The binder covers a largely helical surface on its target, the colicin D immunity protein domain-containing protein from Pedobacter ginsengisoli. Leucines, isoleucines and valines mix there with charged side chains and a loop tyrosine. The binder, a 94-residue minibinder, meets this surface with its second and third helices.

Target sequence: MQMIKVLDKIHLQKYLHLLSLLCSAKIEVAEFEELFMQIKADDEYWRSGMFDQKIAEVLDALFLDIRDY

Starting binder: SEEEELEEMEKEKKEVIKELDKQIKEIKKLLKETGDKKLKKFGEKYIKRVEEIKDILKEIEDVEEFEYYSNILSEILELAFLVIERIARRRLEQ

Co-folded model of the target and the binder:
Amino acid sequence: MQMIKVLDKIHLQKYLHLLSLLCSAKIEVAEFEELFMQIKADDEYWRSGMFDQKIAEVLDALFLDIRDY
Amino acid sequence: SEEEELEEMEKEKKEVIKELDKQIKEIKKLLKETGDKKLKKFGEKYIKRVEEIKDILKEIEDVEEFEYYSNILSEILELAFLVIERIARRRLEQ
Repeated sequence: MQMIKVLDKIHLQKYLHLLSLLCSAKIEVAEFEELFMQIKADDEYWRSGMFDQKIAEVLDALFLDIRDY
Repeated sequence: SEEEELEEMEKEKKEVIKELDKQIKEIKKLLKETGDKKLKKFGEKYIKRVEEIKDILKEIEDVEEFEYYSNILSEILELAFLVIERIARRRLEQ
């Protein structure tokens, strides 16, 4: 596994944690949206284009679909 | 050997795809039982996303690349499935 692919997994954890909070009802959809947008806006790894493009697209699409619910 | 790695990869592909098809079936069952248009639209988007991911995984020929994408995408989809299931069950209770 390449070093960059390991970094993708590390930097994904905060987004996976948001999904976990939502599915366990610790937050609601409105709070999920706010946290996602705030965390993503502060994410230098995503902003600099470091994520694998396919992974970033899937994550963004799923989170936006949940937001629009 | 390289041949053995490729055979194991194809076996793993079949197992991952089977699990994804199971998720699709479970979502479709929930959507048949609901009259909630928002939940139907959301579930249909999820199914479309899962189908696209299945296509990505089927076309990967490199063992290391398959392990990377299948590991990460499966984890994301597992959590997303639990989110959908929870939303649907809440609406049925109301």

Every structure and outcome here is computed rather than measured, so each verdict on binding is a prediction drawn from a modelled interface. Each candidate is made from the best design so far, called the template, and compared with it. Both chains have a Tyr69, so watch which is meant.

Is Leu79 to Phe, in the binder's third helix, an upgrade over the template?

Prediction: No, it's a downgrade. Leucine rests against the target's Leu16 and Leu19, and phenylalanine keeps both while reaching Ser20. The contacts don't explain the loss, though a rigid ring may fit this patch less comfortably.

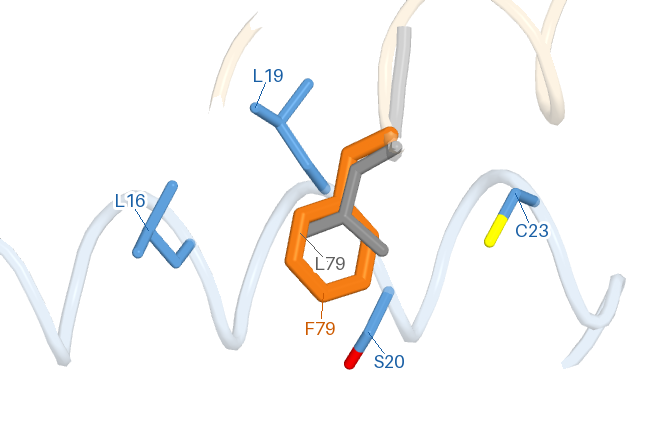
Leu79 to Phe near the target's Leu16, Leu19, Ser20 and Cys23, with the old side chain gray, the new one orange and target residues blue. In every panel, a dashed line is a polar contact in that particular model; a bond that most other predictions lack is treated as absent in the text.

With Lys38 to Leu, in the binder's second helix, is binding tightened or loosened?

Prediction: Loosened, by the look of it. Lysine lies against the target's Tyr69 and hydrogen-bonds to its backbone. Leucine has no side-chain donor and only grazes that tyrosine, so losing the bond plausibly matters in this template.

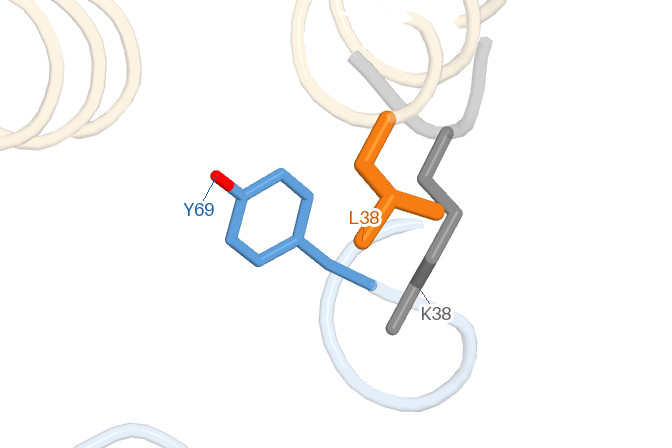
Lys38 to Leu beside the target's Tyr69.

Would a candidate with Ile87 to Val, late in the third helix, bind less well than the template?

Prediction: Yes, less well. Both side chains touch the target's Tyr69, so no partner is lost. Valine is one carbon smaller and may cover less of the ring.

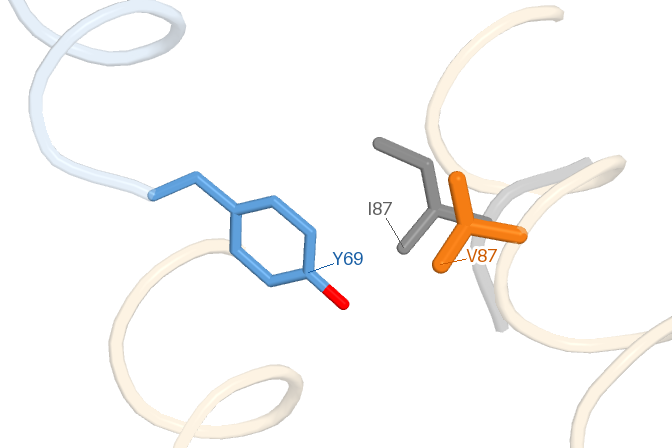
Ile87 to Val beside the target's Tyr69.

Does the binder's Leu79 to Glu improve on the template?

Prediction: No, it's a step down. Glutamate gives up the target's Leu19 and only brushes Leu16, which the binder's Glu75 also stops touching. A carboxylate prefers water and is probably a poor partner for these leucines.

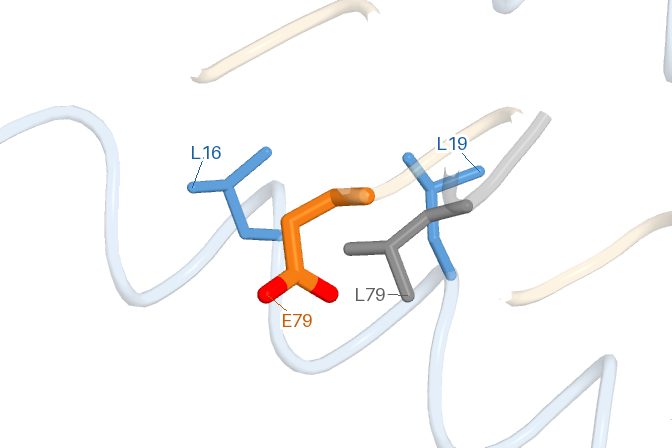
Leu79 to Glu with the target's Leu16 and Leu19.

Does Arg90 to Lys, near the end of the third helix, tighten or loosen binding?

Prediction: Seemingly neither. Arginine forms a salt bridge with the target's Glu28, whereas lysine finds no lasting partner. The binder's Arg86 gains a hydrogen bond to the backbone of the target's Leu22, which may compensate. The template keeps arginine.

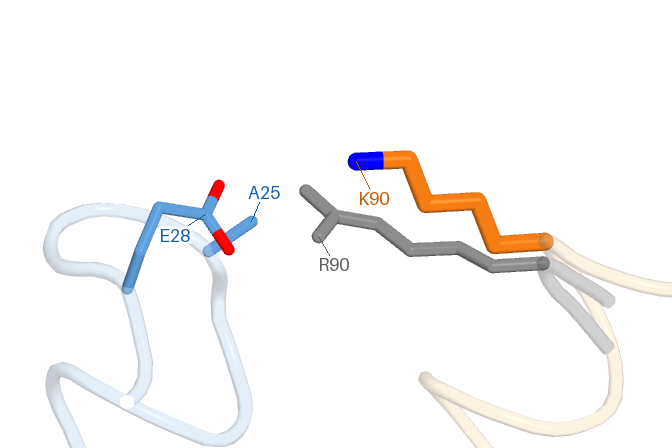
Arg90 to Lys near the target's Ala25 and Glu28.

Would the binder hold less well with Lys45 to Arg in its second helix, plus Glu64 to Lys, Ile72 to Tyr and Arg86 to Tyr in its third?

Prediction: Yes, far less well. In the template, Lys45 meets the target's Asp65, Glu64 skims Met1 and Gln2, Ile72 meets Ile55, and Arg86 meets Cys23 and Ala25. The candidate cannot be placed reliably on the target, and no single substitution can be blamed.

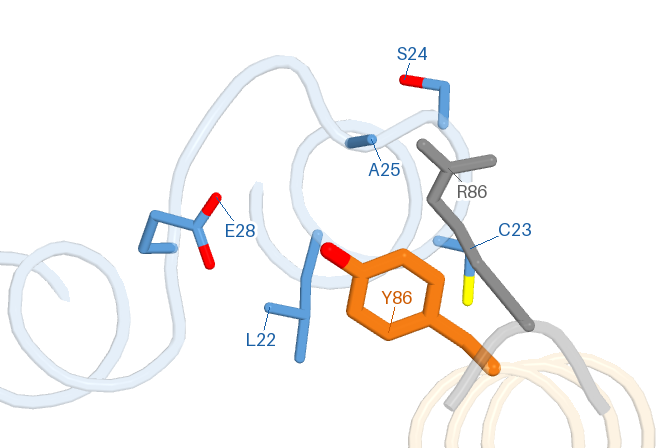
Arg86 to Tyr near the target's Leu22, Cys23, Ala25 and Glu28.

Is Ile76 to Glu, midway along the third helix, an upgrade?

Prediction: No, it's a large downgrade, with no dependable bound arrangement. Isoleucine only lightly touches the target's Leu16, Leu19, Leu59 and Leu62, but all are hydrophobic. Burying a charge among them is probably costly, however modest the original contacts look.

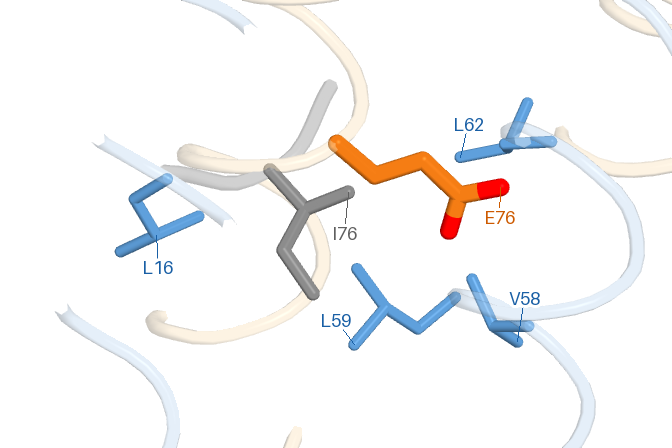
Ile76 to Glu, laid onto the template's pose, among the target's Leu16, Val58, Leu59 and Leu62.

With Ile72 to Trp, in the third helix, is the grip tightened or loosened?

Prediction: Greatly loosened, it appears. Isoleucine sits against the target's Ile55, while the tryptophan candidate settles into no trustworthy complex. The indole ring may be too bulky to fit well, although no contacts are available to confirm that.

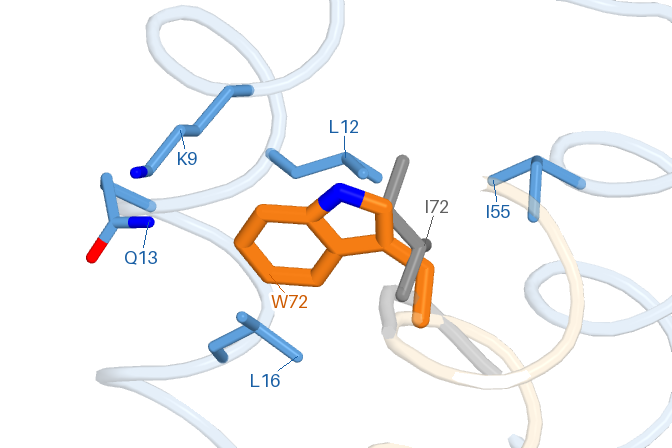
Ile72 to Trp near the target's Lys9, Leu12, Leu16 and Ile55.

Would Lys38 to Pro and Ile56 to Thr in the second helix, with Tyr69 to Phe and Val83 to Leu in the third, make the binder hold less well?

Prediction: Yes, less well. Pro38 still touches the target's Tyr69 but cannot hydrogen-bond to its backbone. The binder's Phe69 stays against the target's Asp52, Lys54 and Ile55, but lacks the hydroxyl that bonded to Asp52. Thr56 sits closer against the target's Lys54, and Leu83 adds Ile66. The lost bonds, or proline straining the helix, could outweigh these gains, but the effects cannot be separated.

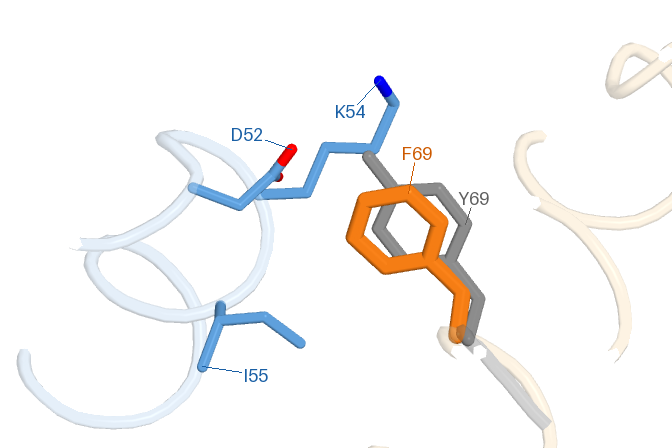
The binder's Tyr69 to Phe with the target's Asp52, Lys54 and Ile55.

Is the binder's Ile72 to Leu a step up from the template?

Prediction: Yes, it's an upgrade. Leucine keeps the target's Ile55 and adds Lys9 and Leu12. It is the same size as isoleucine but branches farther from the backbone, which seems to carry its methyl groups toward these partners. Elsewhere, the binder's Tyr46, Leu79 and Val83 pick up the target's Leu62, Ser20 and Leu19, respectively. This candidate becomes the template.

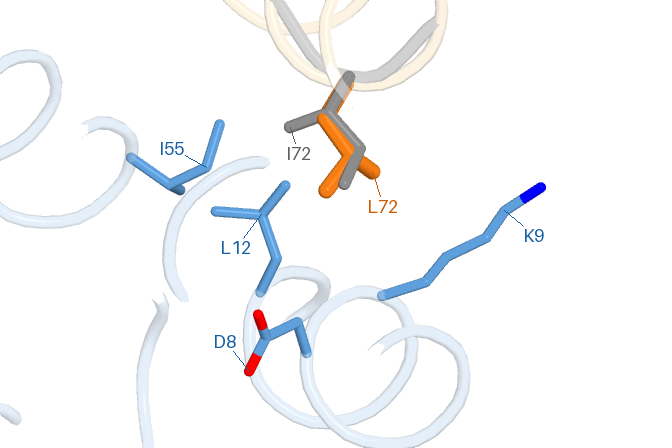
Ile72 to Leu with the target's Asp8, Lys9, Leu12 and Ile55.

With the binder's Ile87 to Phe, is binding tightened or loosened?

Prediction: Tightened, by the look of it. The ring keeps the target's Tyr69 and extends to Val29, suggesting room that isoleucine leaves unfilled. The binder's Leu39 also reaches that tyrosine, and Arg86 bonds to the backbone of the target's Ile27, although the binder's Tyr46, Val83 and Arg91 lose some contact. Phe87 joins Leu72 in the template.

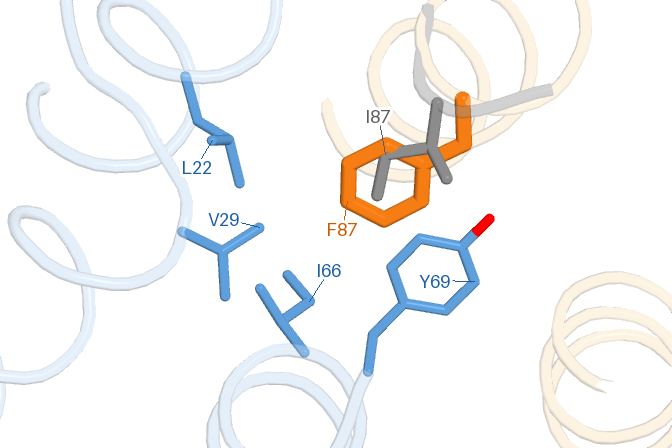
Ile87 to Phe with the target's Leu22, Val29, Ile66 and Tyr69.

Would the binder's Leu72 to Trp bind the target less well than the template?

Prediction: Yes, less well. This time tryptophan can be placed, touching the target's Lys9, Leu12 and Leu16, but it abandons Ile55. Having fared poorly in both backgrounds, it seems an awkward shape for a site that accommodates leucine.

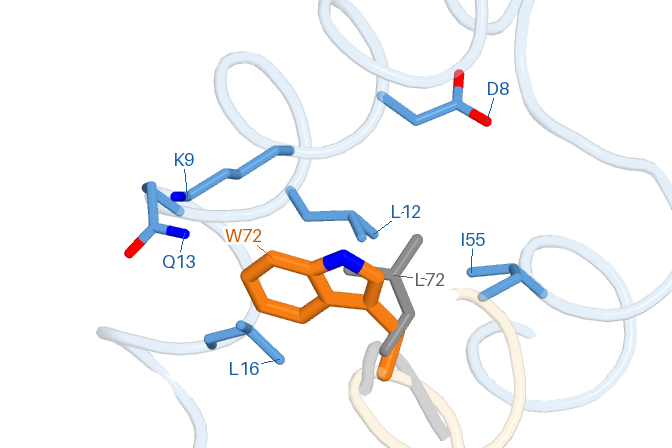
Leu72 to Trp among the target's Lys9, Leu12, Leu16 and Ile55.

Is Lys45 to Asn, in the second helix, an upgrade over the template?

Prediction: Yes, it's an upgrade. Lysine's salt bridge with the target's Asp65 becomes a hydrogen bond from a shorter, neutral amide, which may let the helix settle differently. The binder's Asp36 now bonds to the target's Tyr69, while Phe42 gains the target's Leu62 and Val83 gains Ile66. The binder's Lys38 loses its backbone bond, and Phe42 and Ile53 each give up a partner, so the cause is not clear-cut. Asn45 is carried forward.

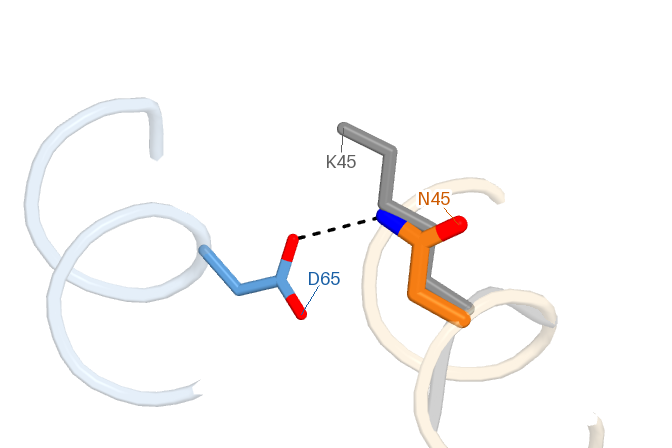
Lys45 to Asn beside the target's Asp65.

With Phe42 to Leu, Tyr46 to His and Ile56 to Phe in the second helix, plus Leu82 to Gly in the third, is binding tightened or loosened?

Prediction: Tightened, it seems. Position 42 keeps the target's Asp65 and trades Leu62 and Ile66 for Tyr69. Position 46 has no stable partner before or after, Phe56 stays against the target's Lys54, and Gly82 nearly lets go of Cys23. The binder's Arg49 and Ile53 regain the target's Leu62 and Val58, while other contacts fade. The gain has no obvious explanation and belongs to the set as a whole. All four substitutions enter the template.

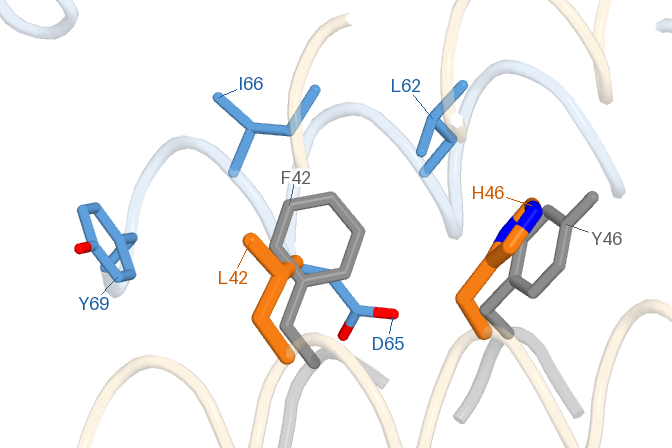
Phe42 to Leu and Tyr46 to His near the target's Leu62, Asp65, Ile66 and Tyr69.

Would a candidate with the binder's Lys38 to Gly bind less well?

Prediction: No, about as well. Glycine leaves only a faint touch on the target's Tyr69. Lysine no longer makes its backbone hydrogen bond in this template, which may be why replacing it costs less than it did earlier. Lys38 stays.

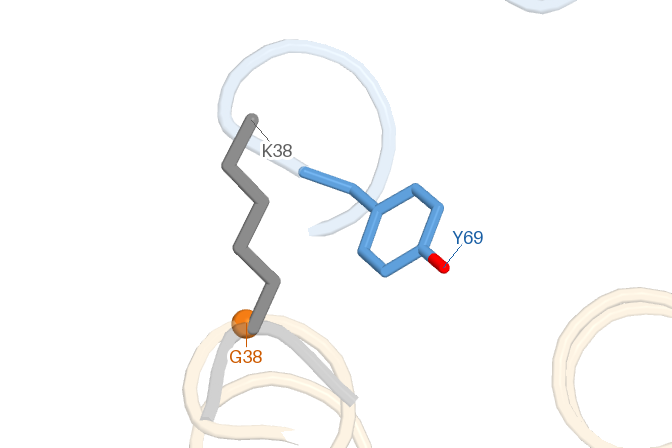
Lys38 to Gly beside the target's Tyr69.

Is Asp21 to Asn, in the binder's first helix, an upgrade?

Prediction: No, it's a sideways move. Neither side chain keeps contact with the target, so removing the charge probably matters little to the interface. The template is unchanged.

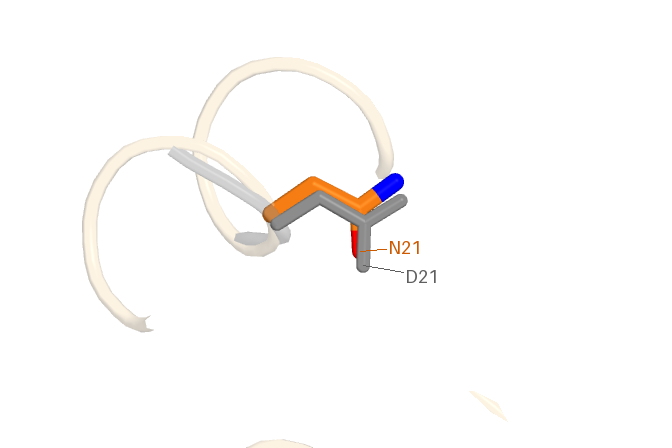
Asp21 to Asn, with no target residue close enough to draw.

With the binder's Val83 to Ile, does binding tighten or loosen?

Prediction: Seemingly neither. Isoleucine keeps the target's Leu22 and Cys23 and adds Leu19. Valine may already fill this spot adequately, and it remains in the template.

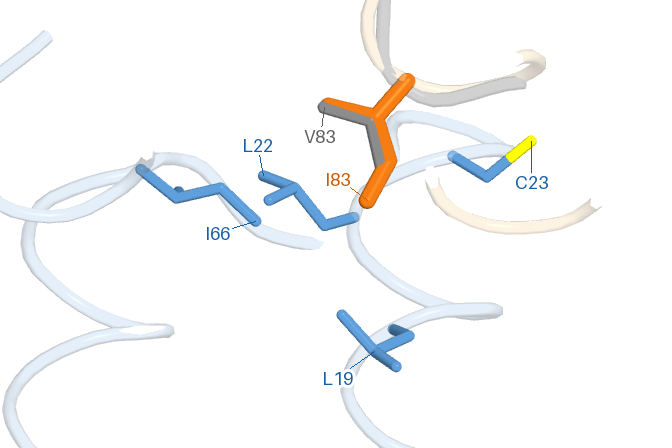
Val83 to Ile with the target's Leu19, Leu22, Cys23 and Ile66.

Would the binder's Phe87 to Thr bind less well than the template?

Prediction: Yes, less well. Phenylalanine here spans the target's Leu22, Val29 and Tyr69, and the small, polar threonine keeps only the tyrosine. The binder's Arg86 also loses its bonds to the backbone of the target's Leu22 and Ile27. Together with the valine result, this suggests that position 87 needs hydrophobic bulk.

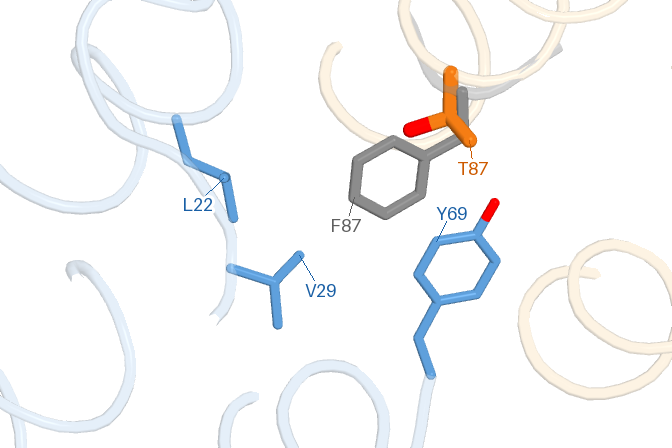
Phe87 to Thr with the target's Leu22, Val29 and Tyr69.

Is Glu75 to Gln, in the third helix, an improvement on the template?

Prediction: No, it's a sideways move. Both residues lean on the target's Leu16, probably through the carbon stem they share, so the charge seems unimportant. Glu75 stays.

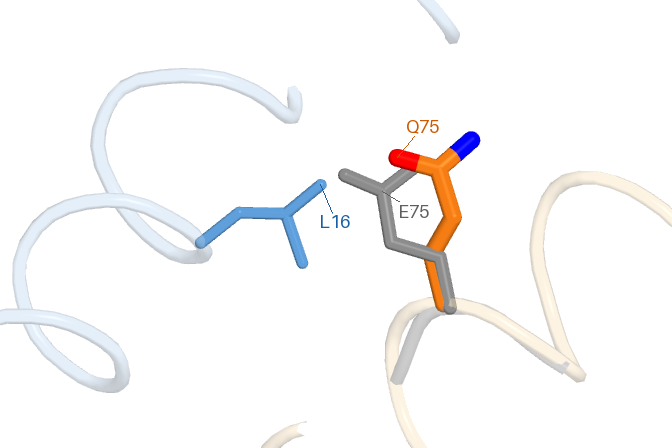
Glu75 to Gln beside the target's Leu16.

The best design overall is the template carrying Leu42, Asn45, His46, Phe56, Leu72, Gly82 and Phe87. It is predicted to bind far better than the starting design, and its interface is modelled with confidence.

Final binder: SEEEELEEMEKEKKEVIKELDKQIKEIKKLLKETGDKKLKKLGENHIKRVEEIKDFLKEIEDVEEFEYYSNLLSEILELAFGVIERFARRRLEQ

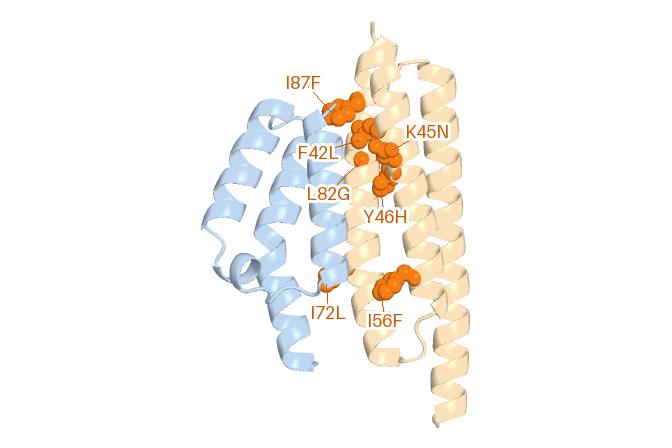
The whole final complex, with the target pale blue, the binder pale orange and side chains that differ from the start as orange spheres.

For this target, the predictions favor well-fitted hydrophobic side chains along the binder's third helix. Position 72 does best with leucine against the target's Lys9, Leu12 and Ile55, and position 79 with leucine on Leu16 and Leu19. Position 76 is best left as isoleucine, and 83 accepts valine or isoleucine against the target's Leu22 and Cys23. Position 87 favors phenylalanine, spanning the target's Leu22, Val29 and Tyr69.

Polar contacts frame this strip. Asparagine is preferred to lysine at binder position 45, where it joins Arg49 at the target's Asp65. The binder's Tyr68 and Tyr69 bond to the target's Asp8 and Asp52, and Arg86 engages the target's backbone and Glu28, though none of these three is tested alone. Binder positions 21, 75 and 90 tolerate the conservative substitutions tried, while Lys38 seems to matter chiefly when it makes its backbone bond.

The predictions argue against negative charge at 76 or 79, tryptophan at 72, phenylalanine at 79 and small side chains at 87. They favor a shape and chemistry that suit each patch over simply touching more of the target.